Client: The site on this target, a DUF302 domain-containing protein from a Thermoplasmata archaeon, is a small greasy patch ringed by acids. What does that demand of a binder?

Consultant: Two things at once. The patch wants nonpolar side chains that fit closely, while the acids want positive charge or hydrogen bonds. A greasy surface alone leaves the acids unpaired, and an acid on the binder risks repulsion.

Client: These are the sequences.
Target: MESPTYDRISRQGVEETVTRLGAELKRRGFGVLSTIRIHDILLEKTETVVEPIVLLDVCSPRHALAALGVSRDVAILLPCKLEVSSEEGRTRITLQRPTRLIGAFLPEPKLERMGSEIEQSLKEAVDACAEA
Starting design: DEEEEEEGEGGEERKTRVVESIARRMRRFLEQFEELSQRAENPEIMTKYFIEVLEKITKKYRRELERAGASREEEEALRRLMLKLLRALKRLLQ

Modelled complex:
Amino acid sequence: MESPTYDRISRQGVEETVTRLGAELKRRGFGVLSTIRIHDILLEKTETVVEPIVLLDVCSPRHALAALGVSRDVAILLPCKLEVSSEEGRTRITLQRPTRLIGAFLPEPKLERMGSEIEQSLKEAVDACAEA
Amino acid sequence: DEEEEEEGEGGEERKTRVVESIARRMRRFLEQFEELSQRAENPEIMTKYFIEVLEKITKKYRRELERAGASREEEEALRRLMLKLLRALKRLLQ
Repeated sequence: MESPTYDRISRQGVEETVTRLGAELKRRGFGVLSTIRIHDILLEKTETVVEPIVLLDVCSPRHALAALGVSRDVAILLPCKLEVSSEEGRTRITLQRPTRLIGAFLPEPKLERMGSEIEQSLKEAVDACAEA
Repeated sequence: DEEEEEEGEGGEERKTRVVESIARRMRRFLEQFEELSQRAENPEIMTKYFIEVLEKITKKYRRELERAGASREEEEALRRLMLKLLRALKRLLQ
């Protein structure tokens, strides 16, 4: 079974990695629409300390518009999701793969091709933050 | 019909419970920091993160004391507890 995620390790801390990832995404036409710091929510609401977990919802408006032109049903999949998290002090970047989501929920050849193009760009942004 | 508008006593009991709650919760944070630090590969990153956590909980607790009408003495007690926790954290992560 192919993994639903694409994962890389960053040598920087979580917040430095989030900043760098945002810049790499912007270079490729993706905006960060929302940033959710799960660990902050848990700290505030339950006073439980967990290592950082940051979720990013990212979108390329041009790709989103094109995908909606093929099927309105794609809207629930449009924000691509990335995670930057810490486990035992090690920073991981995780991309939820658009090709896996489209293949599972909306198998349409045109959407699958768009998903592949989007996924390739996102992988490049992730690799830029993980590579020395 | 007797109304329970006991301004002085009601306020003092609430302040006492808030201060005791805060002290208990702050001690629990040290336990959590100890558990996380034992697994850390990068102690410097954990130290920075724990300090950020302490700053956030201090702001939260200061607001709770203010809402409870806490005295200057109670607010100063919170500050002293925070300094103790910070010193304990520094020893933990040496």
How does the starting design meet the site?

Consultant: Every structure and every effect on binding discussed here is a model's output, not a laboratory result. On the target, L43, V49 and V50 are greasy, and D40, E44, E47, E51 and E88 are acidic. The binder uses helix 2, helix 3 and the loop between them. From helix 2, F29, F33 and L36 pack on V49, Q32 hydrogen-bonds to the backbone of E47 and V49, and R25 forms a salt bridge with E47. From helix 3, K56 pairs with D40 and K60 with E47, while Y61 hydrogen-bonds to E47. In the loop, the binder's E41 lies near the target's E88, acid against acid. A mutant that beats the best design so far takes its place; otherwise all its replacements are dropped.

Client: Take E3->A/A23->P/V53->A/S71->P. V53, in helix 3, packs on the target's L43; the other three have no steady contact with the target. What does this mutant do to affinity?

Consultant: It is predicted to raise it, by a clear margin, so this is now the best design so far. A53 only grazes L43, but the binder's N42 now packs on G89, M46 reaches E88 as well as E51, and Y49 moves its hydrogen bond from the backbone of V50 to that of V14. The smaller alanine may let helix 3 sit differently, but four replacements came together, so none can claim the gain.

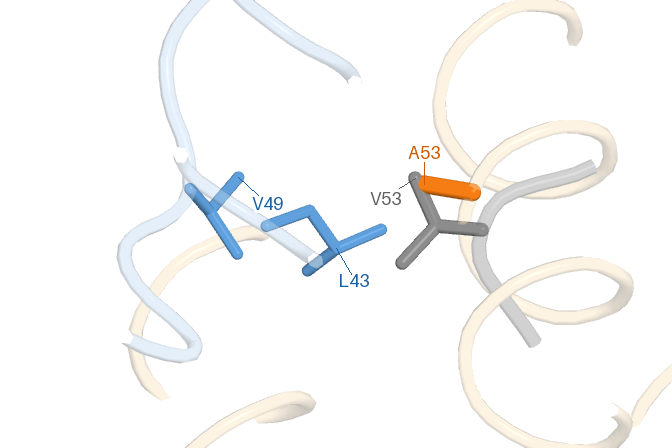
V53->A beside the target's L43 and V49, with the old side chain in gray, the new one in orange and the target's residues in blue. Only one of the repeated predictions is pictured each time, with dashes for its possible hydrogen bonds; the text counts only contacts that most of the models share.

Client: Now F33->L/N42->D/M46->N. F33 packs on V49 from helix 2, N42 on G89 from the loop, and M46 on E51 and E88 from helix 3. Does this reduce how well the binder holds onto the target?

Consultant: Yes, the predicted hold is greatly reduced. The model no longer settles on one way of docking, so there are no new contacts to trust. D42 brings a negative charge close to E88, which is a plausible cause, though not an isolated one.

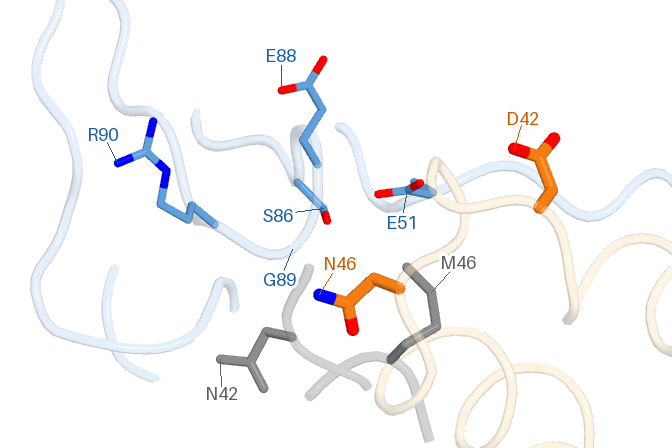
M46->N and N42->D, with the target's E51, S86, E88, G89 and R90.

Client: Should F29->Y/A53->V/K56->R be considered a gain-of-binding variant? F29 packs on L43 and V49, A53 grazes L43, and K56 packs on D40 and forms a salt bridge with it.

Consultant: No, it is predicted to lose binding, and heavily. Yet Y29 keeps both contacts and adds E47, V53 packs on L43, and R56 keeps the salt bridge. With valine back at 53, Y49 returns to the backbone of V50, as in the starting design, and M46 loses E88. These contacts don't explain so large a drop.

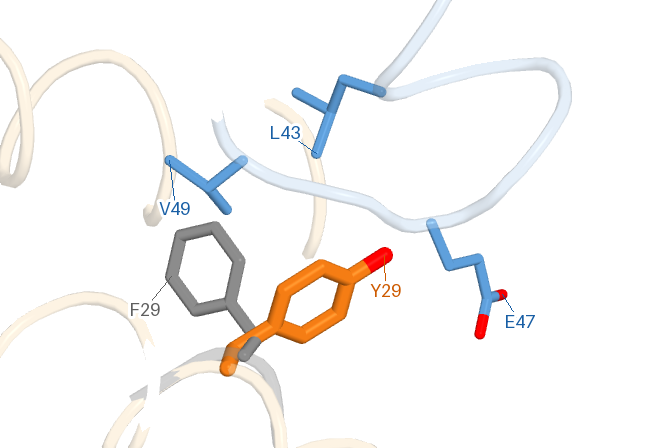
F29->Y beside the target's L43, E47 and V49.

Client: Would E41->Y/N42->S/M46->H/Y61->H help or hurt the interaction? E41 pairs with E88 backbone to backbone and forms a salt bridge with the target's R90. N42 touches G89, M46 touches E51 and E88, and Y61 hydrogen-bonds to E47.

Consultant: Hurt, and badly, according to the model. The mutant has no dependable docked arrangement, so its contacts can't be read. H46 is more polar than methionine and may pack less well, but the other three replacements are equally open to blame.

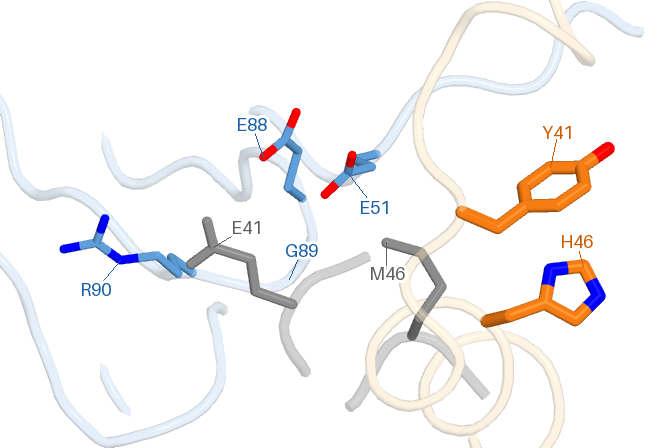
M46->H and E41->Y laid onto the earlier design's pose, near the target's E51, E88, G89 and R90.

Client: If R39->Q/N42->D/K56->R/K60->R were made, would the result be a stronger or weaker binder? R39, in helix 2, grazes E88. N42 packs on G89 and K56 pairs with D40. K60 pairs with E47 and hydrogen-bonds to the backbone of E44.

Consultant: Much weaker, by prediction, and again without a clear pose. Both lysine replacements keep their positive charge, so lost charge is not the problem there. Q39 and D42, however, make the binder less positive around E88, which probably doesn't help.

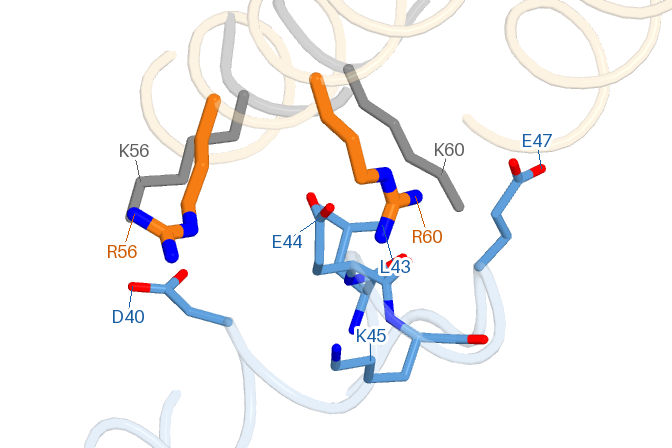
K60->R and K56->R laid onto the earlier design's pose, near the target's D40, L43, E44, K45 and E47.

Client: What would you expect F33->W/A53->E/K60->R/R63->V to do to the strength of binding? F33 packs on V49, A53 grazes L43, K60 pairs with E47, and R63, also in helix 3, forms a salt bridge with E44.

Consultant: Probably weaken it, by a large margin. W33 finds no steady contact. E53 packs on L43 but lies near D40, a like charge. R60 keeps its salt bridge, while V63 touches nothing steadily and leaves E44 without that partner. The likely cost is electrostatic: one acid added and one base removed beside an acidic surface.

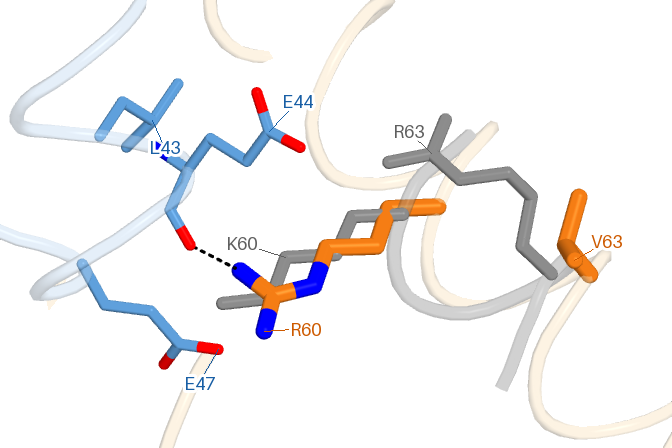
K60->R and R63->V, with the target's L43, E44 and E47.

Client: What does F33->Y/N42->L/K56->R/K60->L do to affinity? The old residues touch V49, G89, D40 and the E44/E47 pair, in that order.

Consultant: It is predicted to reduce it greatly, and the model can't place the mutant with confidence. The plainest chemical loss is at 60, where leucine has no charge to offer E47, though the mutant doesn't test that alone.

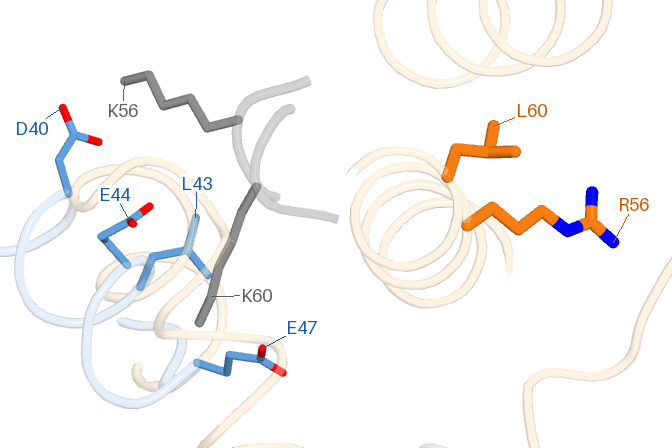
K60->L and K56->R laid onto the earlier design's pose, near the target's D40, L43, E44 and E47.

Client: Does R25->K/Y49->N/A53->G/R63->Q reduce the binder's hold? R25 pairs with E47 and R63 with E44. Y49 packs on V14, P52 and S86 and hydrogen-bonds to the backbone of V14, while A53 grazes L43.

Consultant: Yes, the predicted hold falls sharply, with no trustworthy new contacts. K25 is still positive, but Q63 is neutral and can't form a salt bridge with E44. That may be part of the cause; the mutant can't show how much.

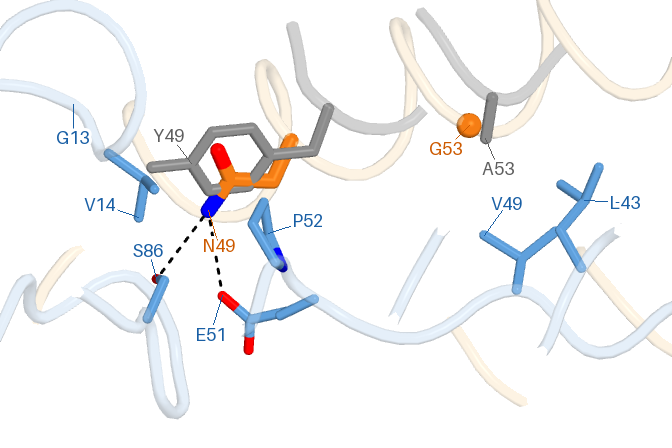
Y49->N and A53->G, with the target's G13, V14, L43, V49, E51, P52 and S86.

Client: Is Y49->F/A53->T/I57->P a gain-of-binding variant? Y49 touches V14, P52 and S86, A53 grazes L43, and I57 packs on L43 and E47 from helix 3.

Consultant: No, it is predicted to lose a great deal of binding, and its docking is left unresolved. Proline tends to disrupt a helix, so P57 is the likeliest culprit, though F49 and T53 changed with it.

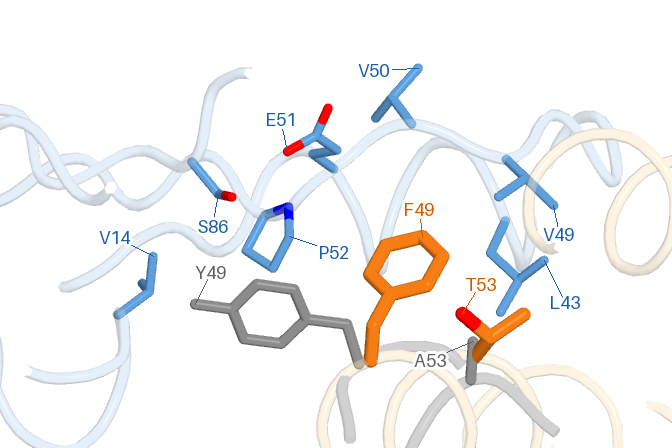
Y49->F and A53->T laid onto the earlier design's pose, near the target's V14, L43, V49, V50, E51, P52 and S86.

Client: Would Q32->Y/F33->V/N42->Y/Y61->K help or hurt? Q32 packs on V49 and hydrogen-bonds to the backbone of E47 and V49. F33 also packs on V49, N42 touches G89, and Y61 hydrogen-bonds to E47.

Consultant: Hurt, severely, in the model's estimate. No firm pose emerges, even though K61 brings positive charge towards E47. Y32 is much bulkier than glutamine and may not fit so close to the target's backbone.

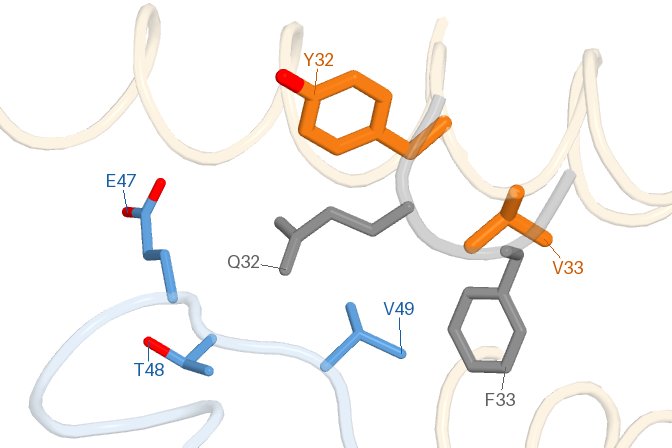
Q32->Y and F33->V laid onto the earlier design's pose, near the target's E47, T48 and V49.

Client: And Q32->W/N42->Q/Y49->A: stronger or weaker? The old residues hold the E47/V49 backbone, G89, and the V14, P52 and S86 group.

Consultant: Much weaker, as predicted, with the contacts too uncertain to describe. Tryptophan at 32 raises the same concern about bulk, but A49 also gives up a large side chain, and the two can't be separated.

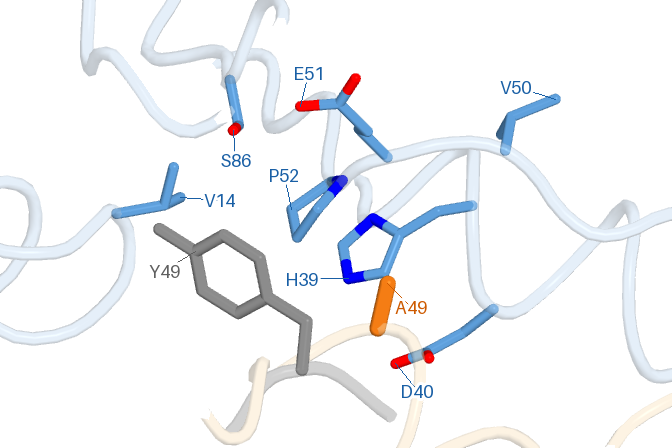
Y49->A laid onto the earlier design's pose, near the target's V14, H39, D40, V50, E51, P52 and S86.

Client: What would you expect from E41->R/M46->S/Y49->N/Y61->L? E41 lies by E88 and pairs with R90, M46 packs on E51 and E88, Y49 touches V14, P52 and S86, and Y61 hydrogen-bonds to E47.

Consultant: Probably much weaker binding. The model commits to no pose. L61 can't hydrogen-bond to E47, which is one likely loss among four replacements.

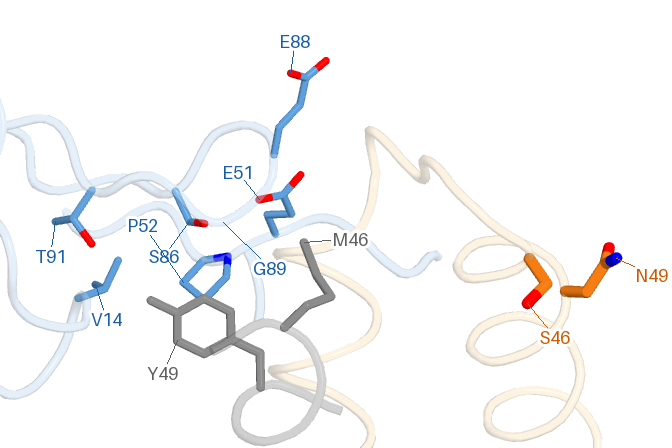
Y49->N and M46->S laid onto the earlier design's pose, near the target's V14, E51, P52, S86, E88, G89 and T91.

Client: What does E41->R/I45->A/Y49->N do to affinity? E41 and Y49 touch what they did before, and I45, at the start of helix 3, grazes G13 and G89.

Consultant: It is predicted to raise it, clearly, and this mutant becomes the best design so far. R41 packs on E88 and hydrogen-bonds to it through its backbone. N42 now bonds to E88 through both backbone and side chain, N49 reaches the backbone of V50, and A45 grazes E88 and G89. In exchange, Q32 loses its packing on V49 and M46 loses E51. Putting a positive charge beside E88 instead of a negative one probably helps. The previous mutant shared E41->R and Y49->N, so its failure must depend on M46->S, Y61->L or the absence of I45->A.

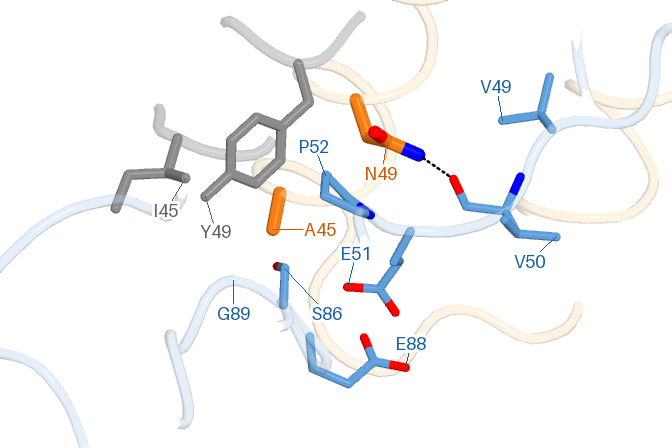
Y49->N and I45->A, with the target's V49, V50, E51, P52, S86, E88 and G89.

Client: Does R25->N/R41->L/A53->G reduce the hold? R25 pairs with E47, R41 packs on E88, and A53 now packs on L43 and V49.

Consultant: Yes, the predicted hold drops steeply, and the docking can't be resolved. Two positive charges facing acids are gone, a likely reason, although G53 may contribute.

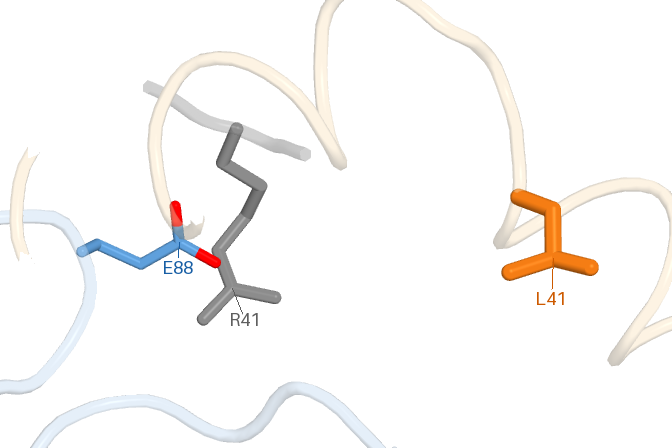
R41->L laid onto the earlier design's pose, near the target's E88.

Client: Is F29->N/Q32->A/F50->Y/R63->E a gain? F29 and F50, the latter in helix 3, pack on V49. Q32 holds the backbone of E47 and V49 and packs on T48, and R63 pairs with E44.

Consultant: No, it is predicted to lose binding by a wide margin, with no reliable contacts to report. E63 would set an acid against E44 where there was a salt bridge, a probable penalty, but all four positions touch the target.

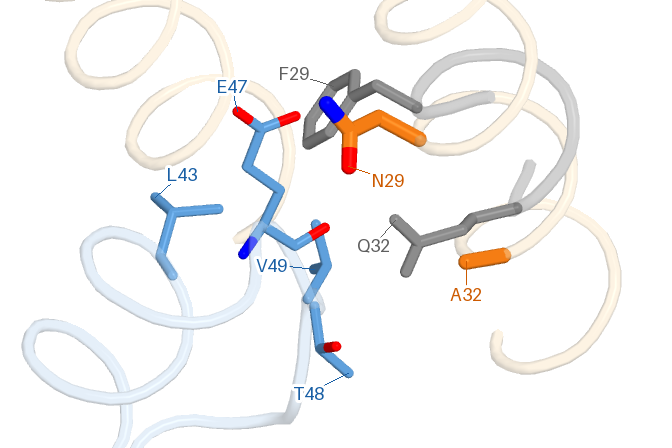
F29->N and Q32->A, with the target's L43, E47, T48 and V49.

Client: Would L36->I/A53->H/Y61->H help or hurt? L36 packs on V49, A53 on L43 and V49, and Y61 packs on E47 and hydrogen-bonds to it.

Consultant: Hurt, by a large predicted margin. I36 packs on V49 and E51, and H53 on H39 and L43, but H61 only grazes E47. In the loop, N42 loses its hydrogen bonds to E88, and R41 comes near the target's R90, a like charge. Histidine is far bulkier than alanine and may upset the close fit at 53.

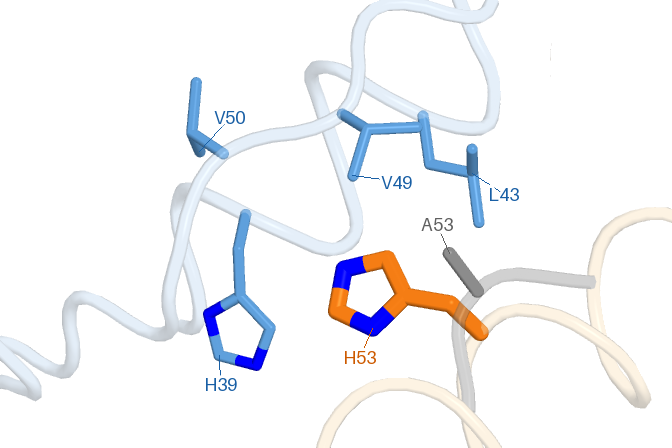
A53->H beside the target's H39, L43, V49 and V50.

Client: If F29->K/Q32->R/N42->Y were made, stronger or weaker? F29 packs on V49, Q32 holds the E47/V49 backbone, and N42 bonds to E88.

Consultant: Much weaker, by prediction. K29 gains a salt bridge with E47, R32 barely meets V49, and Y42 packs on G89 and R90. L36 loses V49, and N49 loses the backbone of V50. The new salt bridge probably can't repay the greasy contact that F29 made with V49.

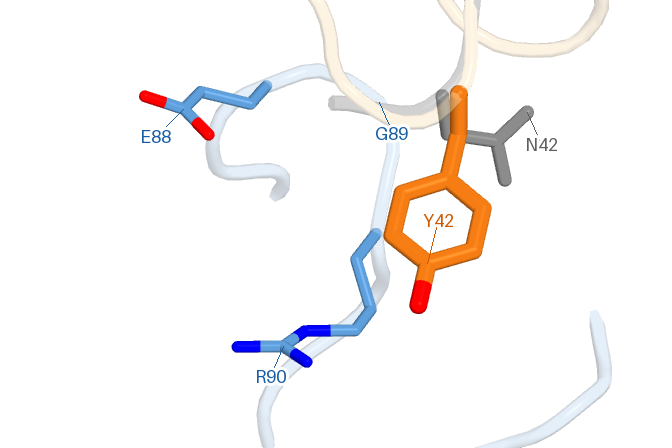
N42->Y near the target's E88, G89 and R90, with the old binder laid onto the new pose.

Client: What would R41->A/N49->D/K56->E/Y61->F do? R41 packs on E88, N49 hydrogen-bonds to the backbone of V50, K56 pairs with D40 and packs on L43, and Y61 hydrogen-bonds to E47.

Consultant: Probably weaken binding greatly; the model offers no convincing pose. E56 would face D40 with the same charge, so repulsion is a likely factor, alongside three other changes.

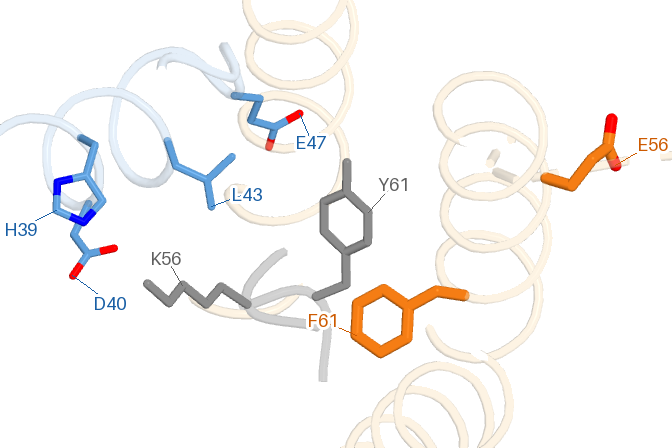
Y61->F and K56->E laid onto the earlier design's pose, near the target's H39, D40, L43 and E47.

Client: What does R41->E/N42->R/A53->P/Y61->F do to affinity? R41 and N42 both engage E88, A53 packs on L43 and V49, and Y61 holds E47.

Consultant: It is predicted to reduce it greatly, and the binder shifts on the target. E41 sits near E88 and R42 near R90, so each meets its own charge. P53 and F61 only graze L43 and E47, and N49 loses the backbone of V50. The mismatched charges in the loop are a likely cause, though not the only candidate.

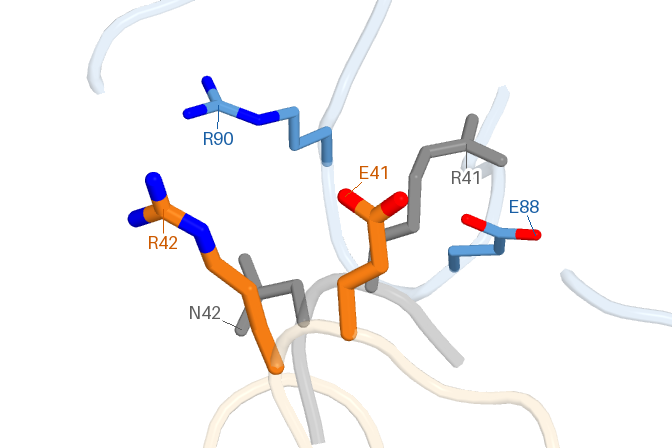
N42->R and R41->E near the target's E88 and R90, with the old binder laid onto the new pose.

Client: Which design comes out best overall?

Consultant: The one that adds E41->R/I45->A/Y49->N to E3->A/A23->P/V53->A/S71->P. It is predicted to bind far better than the starting design.
Final design: DEAEEEEGEGGEERKTRVVESIPRRMRRFLEQFEELSQRARNPEAMTKNFIEALEKITKKYRRELERAGAPREEEEALRRLMLKLLRALKRLLQ

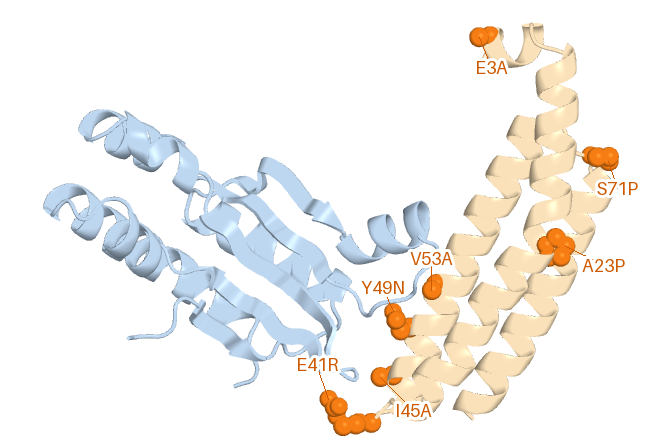
The whole final complex, with the target in pale blue, the binder in pale orange and the side chains that differ from the start as orange spheres.

Client: So what does this target want from a binder?

Consultant: The predictions favor a compact greasy core with positive charge around it. F29, L36 and F50 supply the core against V49, and polar or charged side chains at 29 fared badly. Even tyrosine there failed, in company. Alanine at 53 is present in both improvements, while valine, glycine, threonine, glutamate, histidine and proline all appear in losing mutants.

Around the core, R25, K56, K60 and R63 should stay positive to meet E47, D40 and E44. Lysine-to-arginine swaps at 56 and 60 appear only in losing mixtures, so they are unproven rather than excluded. At 41, arginine beside E88 looks better than glutamate. Q32, N42 and Y61 seem worth keeping for their hydrogen bonds, since every mutant that changed them lost. Asparagine at 49 depends on its companions: it failed in two mixtures before appearing in the best design.

What to avoid is added acid facing D40, E44 or E88, bulk at 32 or 53, and proline within helix 3 at the interface. Nearly all of this comes from replacements made together, so each point is a lean in the predictions, not a rule.